Client: The target is a CMP/dCMP-type deaminase domain-containing protein from Halobacteria.

Target sequence: MELSATEREFVDEARGRIRDHARKRRAAGHVDKLYAFVRSETGTVYEGTPLETSMTQADCCAERHAIANMQHAETESTSLDTVLVAGPVPDADDRVTTPCGACRHAISQFSDDATVLCSNFVRRNDG

Starting minibinder: DPFDDGQFFVEVEGFDPVMVDTWVIDEDPDSYEFMIMVYEKVEGLYYAKFLGSVSAKTEAELRAATRKAVKRYLAQ

Here is the predicted structure of the unmutated complex.
């Protein structure tokens, strides 16, 4: 199985934006975070960032934030086409970040057949 | 609990083990409805698709229904 040309373009764009932003965060002394991107059925890409608080119930995952951005920008009129997630994974590990249960549910609410791409683009310690 | 939101591997004869996630999306008095997401490794990523939902009363029923759905997915 291979990624489509559209999927590959989306992955390449997300990878580059993650790399650039993670570099800035590290230079500013921040720990690595989760990144998420969604592509709507119209082809537009939206980025999300996690909201992390002292109370887990008030948190928002990057995926849900990206979905909210899409929903707002497209007037709640389109479905998800593709989602990419990238959270910190250990340097010596080829595992990927997968969406949590809440995010899996949210994705399923906004598409019957979205493609979810799980990556290791955010490496802890850059090692 | 219902059967722990869990990631597990499904074995289908003739294929490598397939990683899946299942989670509860609805519950009735006698059973739970689970969504199934399947993962495949593609070009250094995991490519994941929703396979739809199944009803199950027990973990054994969930595992059997999930295996059937994965087998159907792999057969195409």
């Amino acid at each position: 199985m291979e990624l489509s040309a559209t999927e590959r373009e989306f992955v390449d764009e997300a990878r580059g934006r993650i790399r650039d932003h993670a570099r800035k965060r590290r230079a500013a002394g921040h720990v690595d975070k989760l990144y998420a991107f969604v592509r709507s059925e119209t082809g537009t890409v939206y980025e999300g960032t996690p909201l992390e608080t002292s109370m887990t119930q008030a948190d928002c995952c990057a995926e849900r934030h990206a979905i909210a951005n899409m929903q707002h920008a497209e007037t709640e009129s389109t479905s998800l086409d593709t989602v990419l997630v990238a959270g910190p994974v250990p340097d010596a590990d080829d595992r990927v970040t997968t969406p949590c249960g809440a995010c899996r549910h949210a994705i399923s609410q906004f598409s019957d057949d979205a493609t979810v791409l799980c990556s290791n683009f955010v490496r802890r310690n850059d090692g | 609990d219902p059967f722990d939101d869990g990631q597990f591997f499904v074995e289908v004869e003739g294929f490598d083990p397939v990683m899946v996630d299942t989670w509860v999306i609805d519950e009735d008095p006698d059973s739970y409805e689970f969504m199934i997401m399947v993962y495949e490794k593609v070009e250094g990523l995991y490519y994941a698709k929703f396979l739809g939902s199944v009803s199950a009363k027990t973990e054994a029923e969930l595992r059997a229904a999930t295996r059937k759905a994965v087998k159907r997915y792999l057969a195409q």

Consultant: Structures and binding outcomes alike are computer predictions here; nothing has been measured.

Client: Round one combines A48G on the binder's strand 4 with A75N on its helix 1. What happens?

Consultant: The double mutant A48G/A75N is predicted to bind better, so both mutations enter the template. Binder A48 pairs backbone to backbone with the target's strand residue V116, and its methyl group rests against that valine. G48 keeps the backbone hydrogen bond and gives up the side-chain contact. Position 75 has no lasting contact with the target before or after. Elsewhere, binder residues Q7 and D21 each gain a hydrogen bond to the target's T98, and binder M37 now reaches V116. One possible reason is that glycine, having no side chain, lets the strands sit together more easily, but this round can't divide the credit between the two mutations.

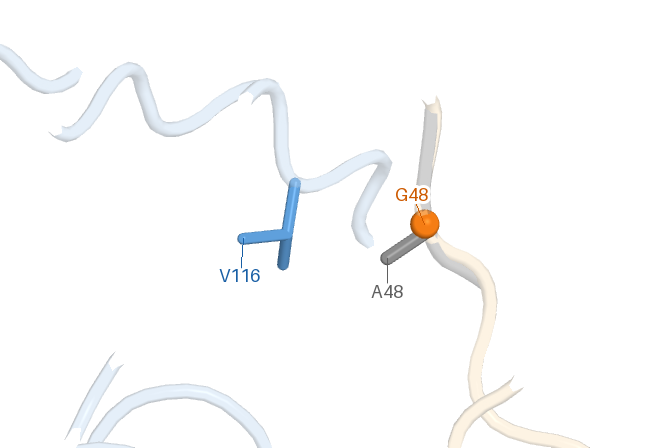
A48G on the binder, with the old side chain in gray, the new one in orange and the target's V116 in blue. Each close-up shows one of several predicted models, with close polar atoms joined by dashes; some don't hold up in repeat predictions, and the text doesn't count them.

Client: Next is D21E, on strand 2 of the binder. The charge stays and the side chain grows by one carbon. Does that matter?

Consultant: It does: D21E is a better predicted binder, and E21 joins the template. The aspartate hydrogen-bonds to the target's T98 and forms a salt bridge with R104, on a target helix. The glutamate keeps both links, though it lies less closely against R104, and binder E40 loses its contact with the target's M1. The listed contacts therefore don't explain the gain. All they show is that the longer acid still serves both partners.

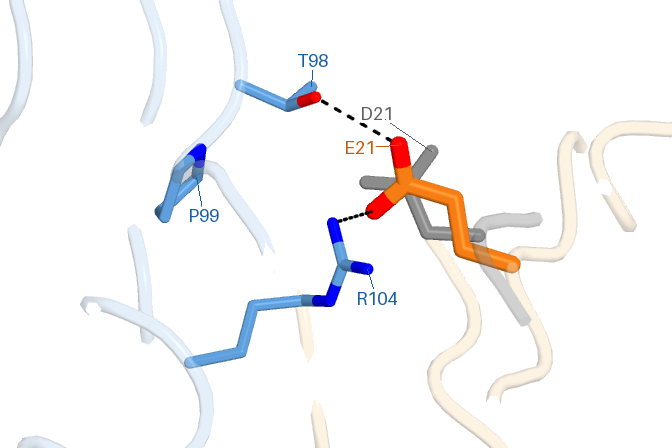
D21E on the binder, with the target's T98, P99 and R104.

Client: What about G48A, which puts the alanine back at position 48 while leaving everything else in the template alone?

Consultant: Computed binding goes down, so G48 stays. The alanine regains its contact with the target's V116, and the backbone hydrogen bond there is unchanged. Next door, however, binder Y47 loses both its hydrogen bond to and its packing against E7, on a target helix. The likely reading is that even a methyl group costs something at this tight spot. Because this mutation is made alone, it also tells us that glycine is preferred over alanine here, which the first round could not.

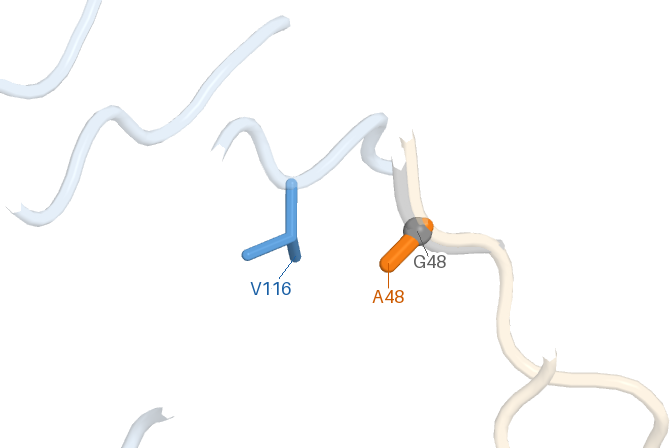
G48A on the binder, beside the target's V116.

Client: And G48V? Valine is a natural strand residue, and it would offer V116 a larger hydrophobic surface.

Consultant: G48V is far inferior by the computed score, and the template keeps its glycine. The model doesn't place V48 reliably, so its contacts can't be read. Still, the order glycine, alanine, valine runs from best to worst as the side chain grows, which suggests that bulk is the problem at this position.

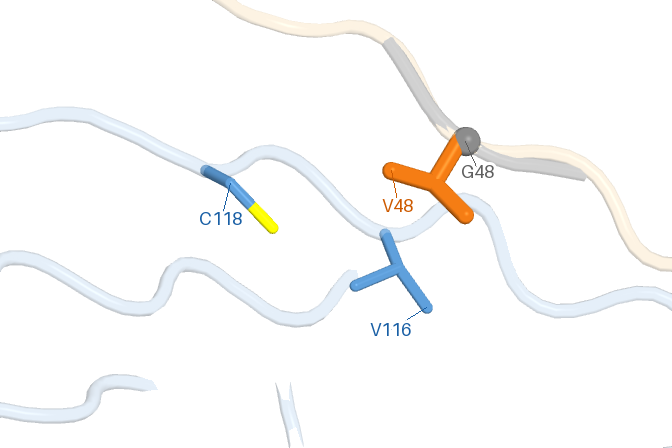
G48V on the binder, with the target's V116 and C118.

Client: The following round pairs E21I on strand 2 with V42Q on strand 3. One swaps a charge for a hydrophobic side chain, the other a hydrophobic side chain for a polar one.

Consultant: Together, E21I/V42Q is predicted to bind much worse, and neither mutation is kept. I21 still lies against the target's R104 but has lost the salt bridge with it and the hydrogen bond to T98. V42 had been covering the target's N-terminal loop at M1, E2 and L3. Q42 holds on to M1 only, adding a hydrogen bond to its backbone. Binder K49 also loses its hydrogen bond to the backbone of the target's A114. Both sites lose contacts, so the pair alone can't say which mutation does more harm.

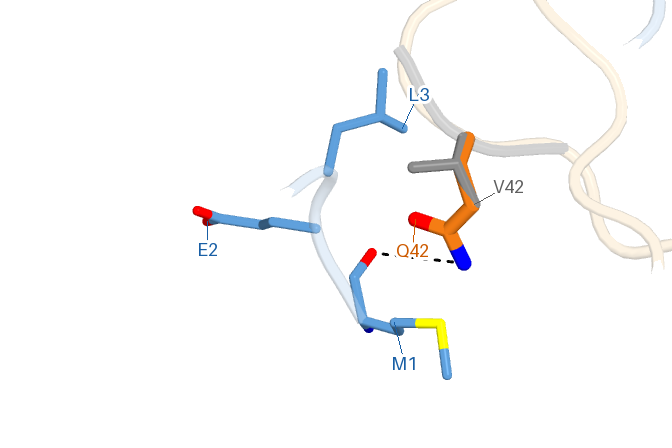
V42Q on the binder, near the target's M1, E2 and L3.

Client: Then take V42E by itself. Can an acid work against that loop?

Consultant: Not according to the prediction: V42E is a far poorer predicted binder, and V42 remains. E42 still touches the target's M1, E2 and L3, so contact as such isn't what goes missing at this residue. The losses are nearby, where binder E43 drops its hydrogen bond to the backbone of L3 and binder K49 drops the one to the backbone of A114. A plausible cause is that a charged side chain is a poor match for hydrophobic M1 and L3. The glutamine result is consistent with a dislike of polar groups here, although E21I came with it.

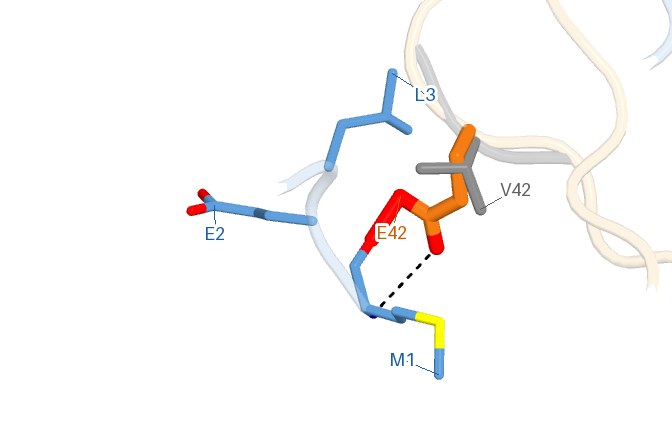
V42E on the binder, near the target's M1, E2 and L3.

Client: Now K49N on strand 4 with Y73W on helix 1. How much does the lysine's length count?

Consultant: K49N/Y73W is predicted to bind far worse, and the template is unchanged. Binder K49 is a busy residue: it hydrogen-bonds to the backbone of the target's D113 and A114, forms a salt bridge with D113, and both hydrogen-bonds to and lies along T115. N49 merely grazes T115. Y73 had only a slight brush with the target's M1, and W73 has no lasting contact. The shorter, uncharged asparagine probably accounts for much of the drop, but Y73W is never tested alone.

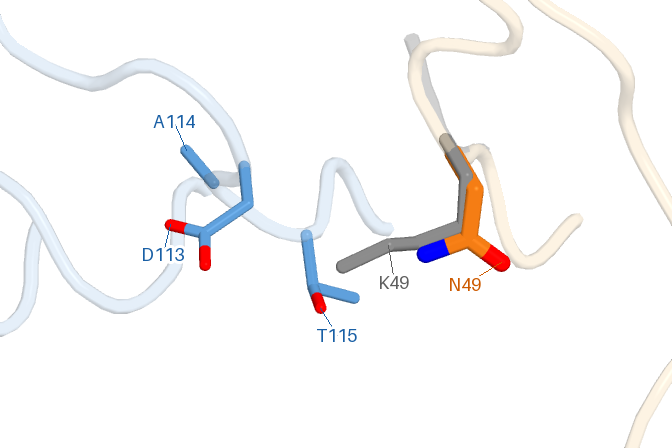
K49N on the binder, with the target's D113, A114 and T115.

Client: Y47W comes next, on strand 4: one large aromatic side chain for another.

Consultant: This one is roughly a tie, so the template keeps its tyrosine. Y47 spreads over the target's M1, L3, E7, T115 and L117 and hydrogen-bonds to E7. W47 retains that hydrogen bond and still covers M1, T115 and L117, but it no longer lies against L3 or E7, and binder K49 loses its hydrogen bond to the backbone of A114. Perhaps the large aromatic surface that remains is enough to offset those losses.

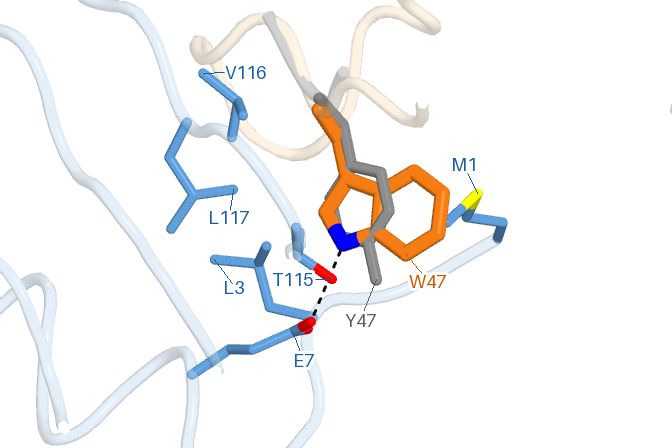
Y47W on the binder, with the target's M1, L3, E7, T115, V116 and L117.

Client: What does E40R do? It reverses the charge on strand 3.

Consultant: E40R is superior by the computed score, and R40 is carried forward. E40 only skims the target's M1, whereas R40 lies against it. Binder K41, the next residue along, gains a salt bridge with the target's D94. The longer arginine side chain probably gives M1 more to rest on.

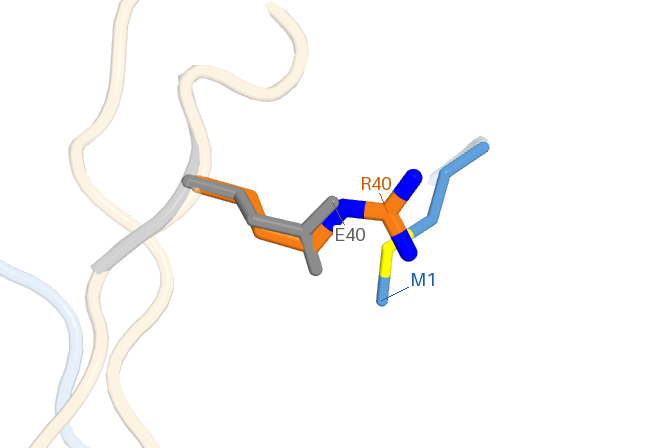
E40R on the binder, beside the target's M1.

Client: Suppose R40E undoes that change while K49Y puts an aromatic ring in the lysine's place.

Consultant: Computed binding goes down sharply with R40E/K49Y, and R40 and K49 both stay. E40 is back to skimming the target's M1. Y49 has only a marginal contact with A114, in place of the lysine's hydrogen bonds to the backbone of D113 and A114, its salt bridge with D113 and its contacts with T115. Binder F50 also moves off the target's R104. Returning to E40 should cost something, given the previous round, but the drop here is larger than that gain. It seems likely that tyrosine, which lacks the lysine's positive charge, adds a good deal of the damage.

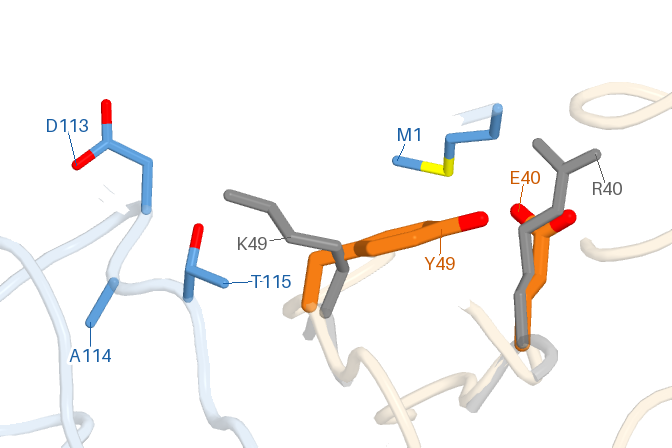
K49Y and R40E on the binder, with the target's M1, D113, A114 and T115.

Client: The next pair is E43K, in a binder loop, and Y47F on strand 4.

Consultant: E43K/Y47F is a far poorer predicted binder and is dropped. Binder E43 forms a salt bridge with the target's R8 and hydrogen-bonds to the backbone of L3, despite sitting near the like-charged E2. K43 instead brings a second positive charge up to R8. F47 keeps all of the tyrosine's packing but loses its hydrogen bond to E7. The salt bridge between binder K41 and the target's D94 disappears too. Repulsion between K43 and R8 is the likelier main cause, though neither mutation is tested separately.

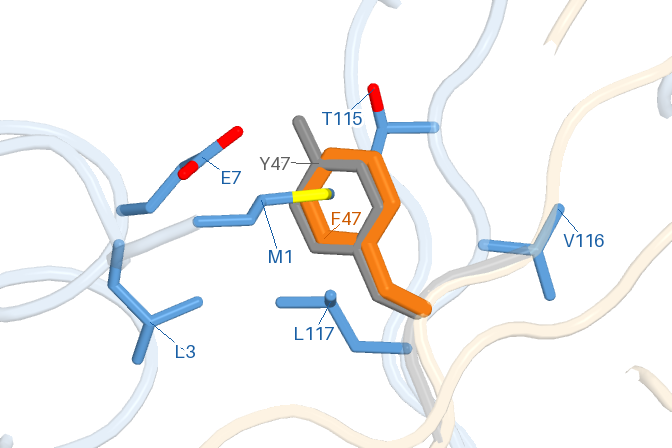
Y47F on the binder, with the target's M1, L3, E7, T115, V116 and L117.

Client: And D5N, which removes a charge from a loop near the binder's N-terminus?

Consultant: D5N leaves predicted binding essentially where it was, and D5 is retained. Neither side chain has a lasting contact with the target, which fits the lack of effect.

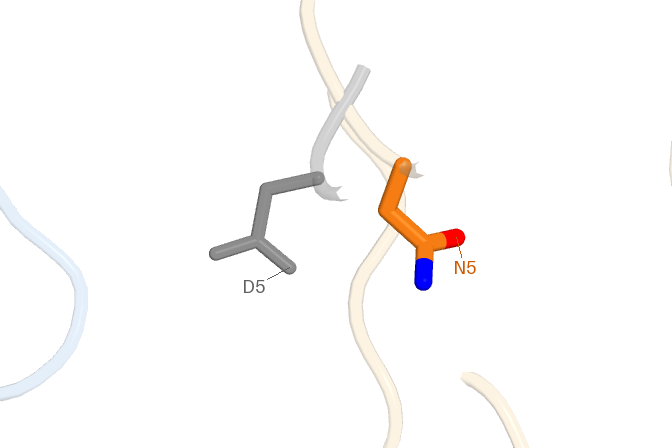
D5N on the binder, with no target residue close enough to be drawn.

Client: Back to position 47 with Y47R. The target's E7 is acidic, so what does a positive charge do there?

Consultant: Hardly anything overall: Y47R is predicted to bind about as well as the template, which stays as it is. R47 exchanges the hydrogen bond to E7 for a salt bridge and still lies against the target's M1, T115 and L117, while contact with L3 is lost. The new charge pairing may simply balance the lost packing.

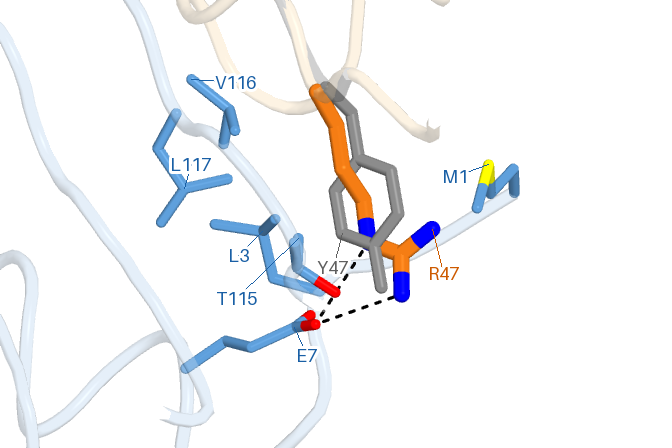
Y47R on the binder, with the target's M1, L3, E7, T115, V116 and L117.

Client: Q7R is on strand 1, at the edge of the interface. Is a longer, charged side chain useful there?

Consultant: Yes, Q7R is a better predicted binder, and R7 joins the template. Q7 makes only slight contact with the target's T98. R7 hydrogen-bonds to T98 and to the backbone of V96, in the same target loop. Binder M19 now rests against V96 and binder Y46 against C118, while the K41 link to D94 and the L45 contact with S119 are lost. The arginine's greater length and hydrogen-bonding capacity probably help it reach this loop.

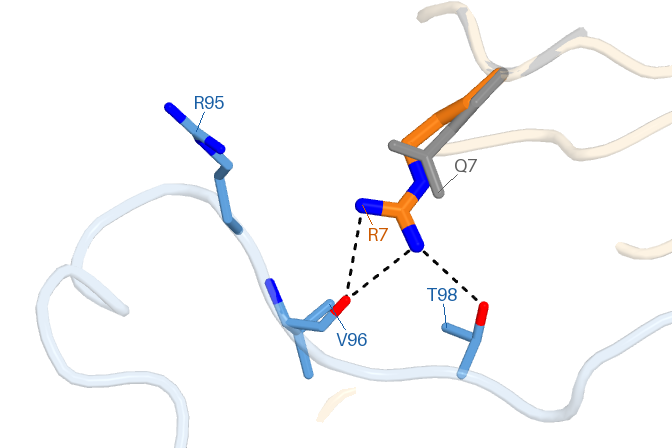
Q7R on the binder, with the target's R95, V96 and T98.

Client: Now D5Q in the loop together with M19Q on strand 2.

Consultant: D5Q/M19Q is predicted to bind worse, so D5 and M19 remain. Position 5 again has no lasting contact. M19 lies against the target's V96, but Q19 just brushes T98, and binder R7 loses its hydrogen bond to the backbone of V96. Binder M37 and L45 pick up contacts with R104 and S119, evidently without making up the difference. Swapping a hydrophobic side chain for a polar one beside V96 is the probable cause, since D5N was neutral, but D5Q itself is not tested alone.

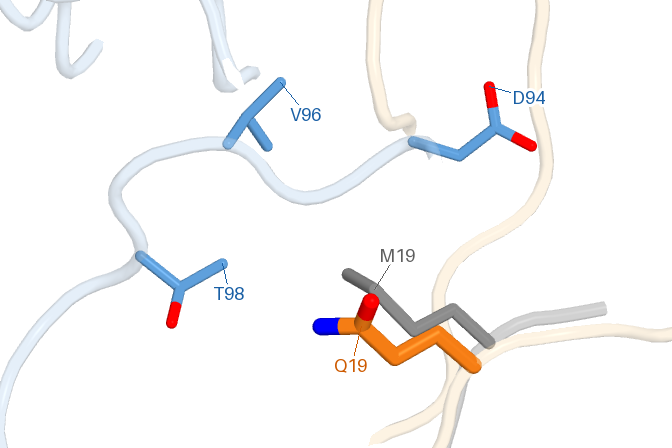
M19Q on the binder, with the target's D94, V96 and T98.

Client: Y46F removes a single hydroxyl on strand 4. Is that hydroxyl needed?

Consultant: It appears not to be. Computed binding barely moves, and the template keeps Y46. Both side chains lie against the target's V96 and C118, and the backbone-to-backbone hydrogen bond with C118 is intact. The aromatic ring, common to both, seems to be what counts.

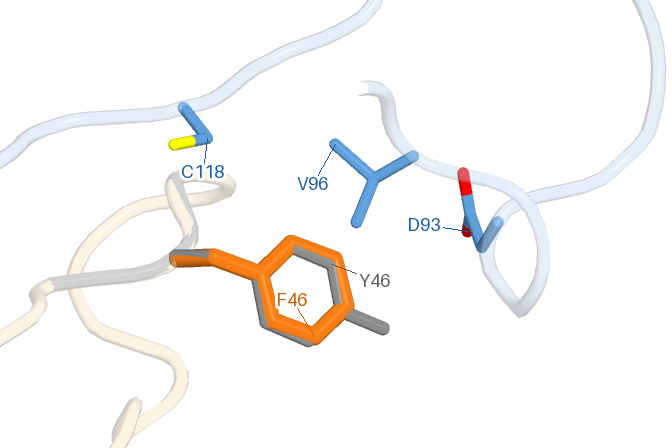
Y46F on the binder, with the target's D93, V96 and C118.

Client: What about W23Q on strand 2, a big aromatic traded for a mid-sized polar side chain?

Consultant: W23Q scores level with the template, so W23 stays. The tryptophan lies against the target's R104. Q23 does as well, and adds hydrogen bonds to R104 and to the backbone of G101, while binder M37 also comes into contact with R104. New polar contacts may be making up for the lost aromatic surface.

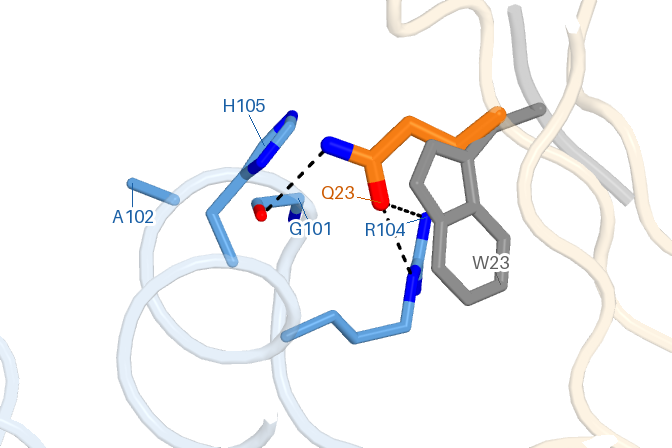
W23Q on the binder, with the target's G101, A102, R104 and H105.

Client: And Y47N, a small polar side chain at position 47?

Consultant: Y47N is inferior by the computed score, and Y47 is kept. N47 touches only the target's M1 and L117, losing L3, T115 and E7, including the hydrogen bond to E7. Binder K49 drops its hydrogen bond to the backbone of A114, and the packing of L45 and Y46 shifts. Asparagine is probably too small to cover the area that tyrosine, tryptophan and arginine can.

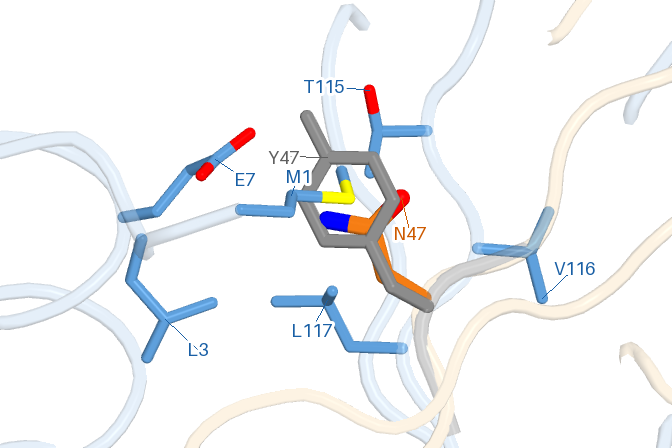
Y47N on the binder, with the target's M1, L3, E7, T115, V116 and L117.

Client: Which design comes out best, then?

Consultant: The template carrying Q7R, D21E, E40R, A48G and A75N, which is predicted to bind far better than the starting design.

Final sequence: DPFDDGRFFVEVEGFDPVMVETWVIDEDPDSYEFMIMVYRKVEGLYYGKFLGSVSAKTEAELRAATRKAVKRYLNQ

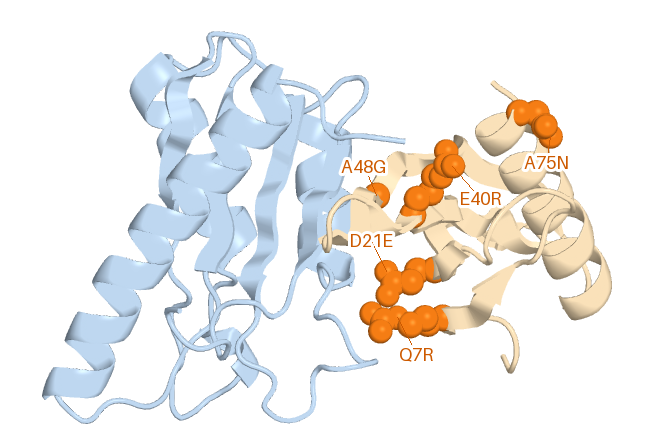
The whole final complex, with the target in pale blue, the binder in pale orange and the side chains that differ from the start as orange spheres.

Client: What does this target want from a binder?

Consultant: The predictions favor a strand 4 that pairs with the target's strand at V116 and C118, with glycine at position 48, where added bulk hurts. Beside it, K49 should stay a lysine, long and positively charged, to serve D113, A114 and T115; asparagine and tyrosine both came with large losses, though each had a companion mutation. Position 47 needs reach more than one particular chemistry: tyrosine, tryptophan and arginine are about equal, while asparagine is too small. Position 46 accepts either tyrosine or phenylalanine.

Against the target's N-terminal loop, V42 should stay hydrophobic, and R40 adds useful cover over M1. An acid at 43 suits the target's R8, and a lysine there is best avoided, although that evidence comes from a pair. At the other edge, R7 serves V96 and T98, M19 is probably better hydrophobic, and E21 pairs with T98 and R104. Replacing that acid with isoleucine looks unwise, but it was tried only alongside V42Q. Position 23 is more forgiving, since tryptophan and glutamine score alike. M37, Y39, L45 and F50 also line the modelled interface, but no mutation tests them, so keeping them is the cautious choice. Position 5 touches nothing, and changing it to asparagine neither helps nor harms.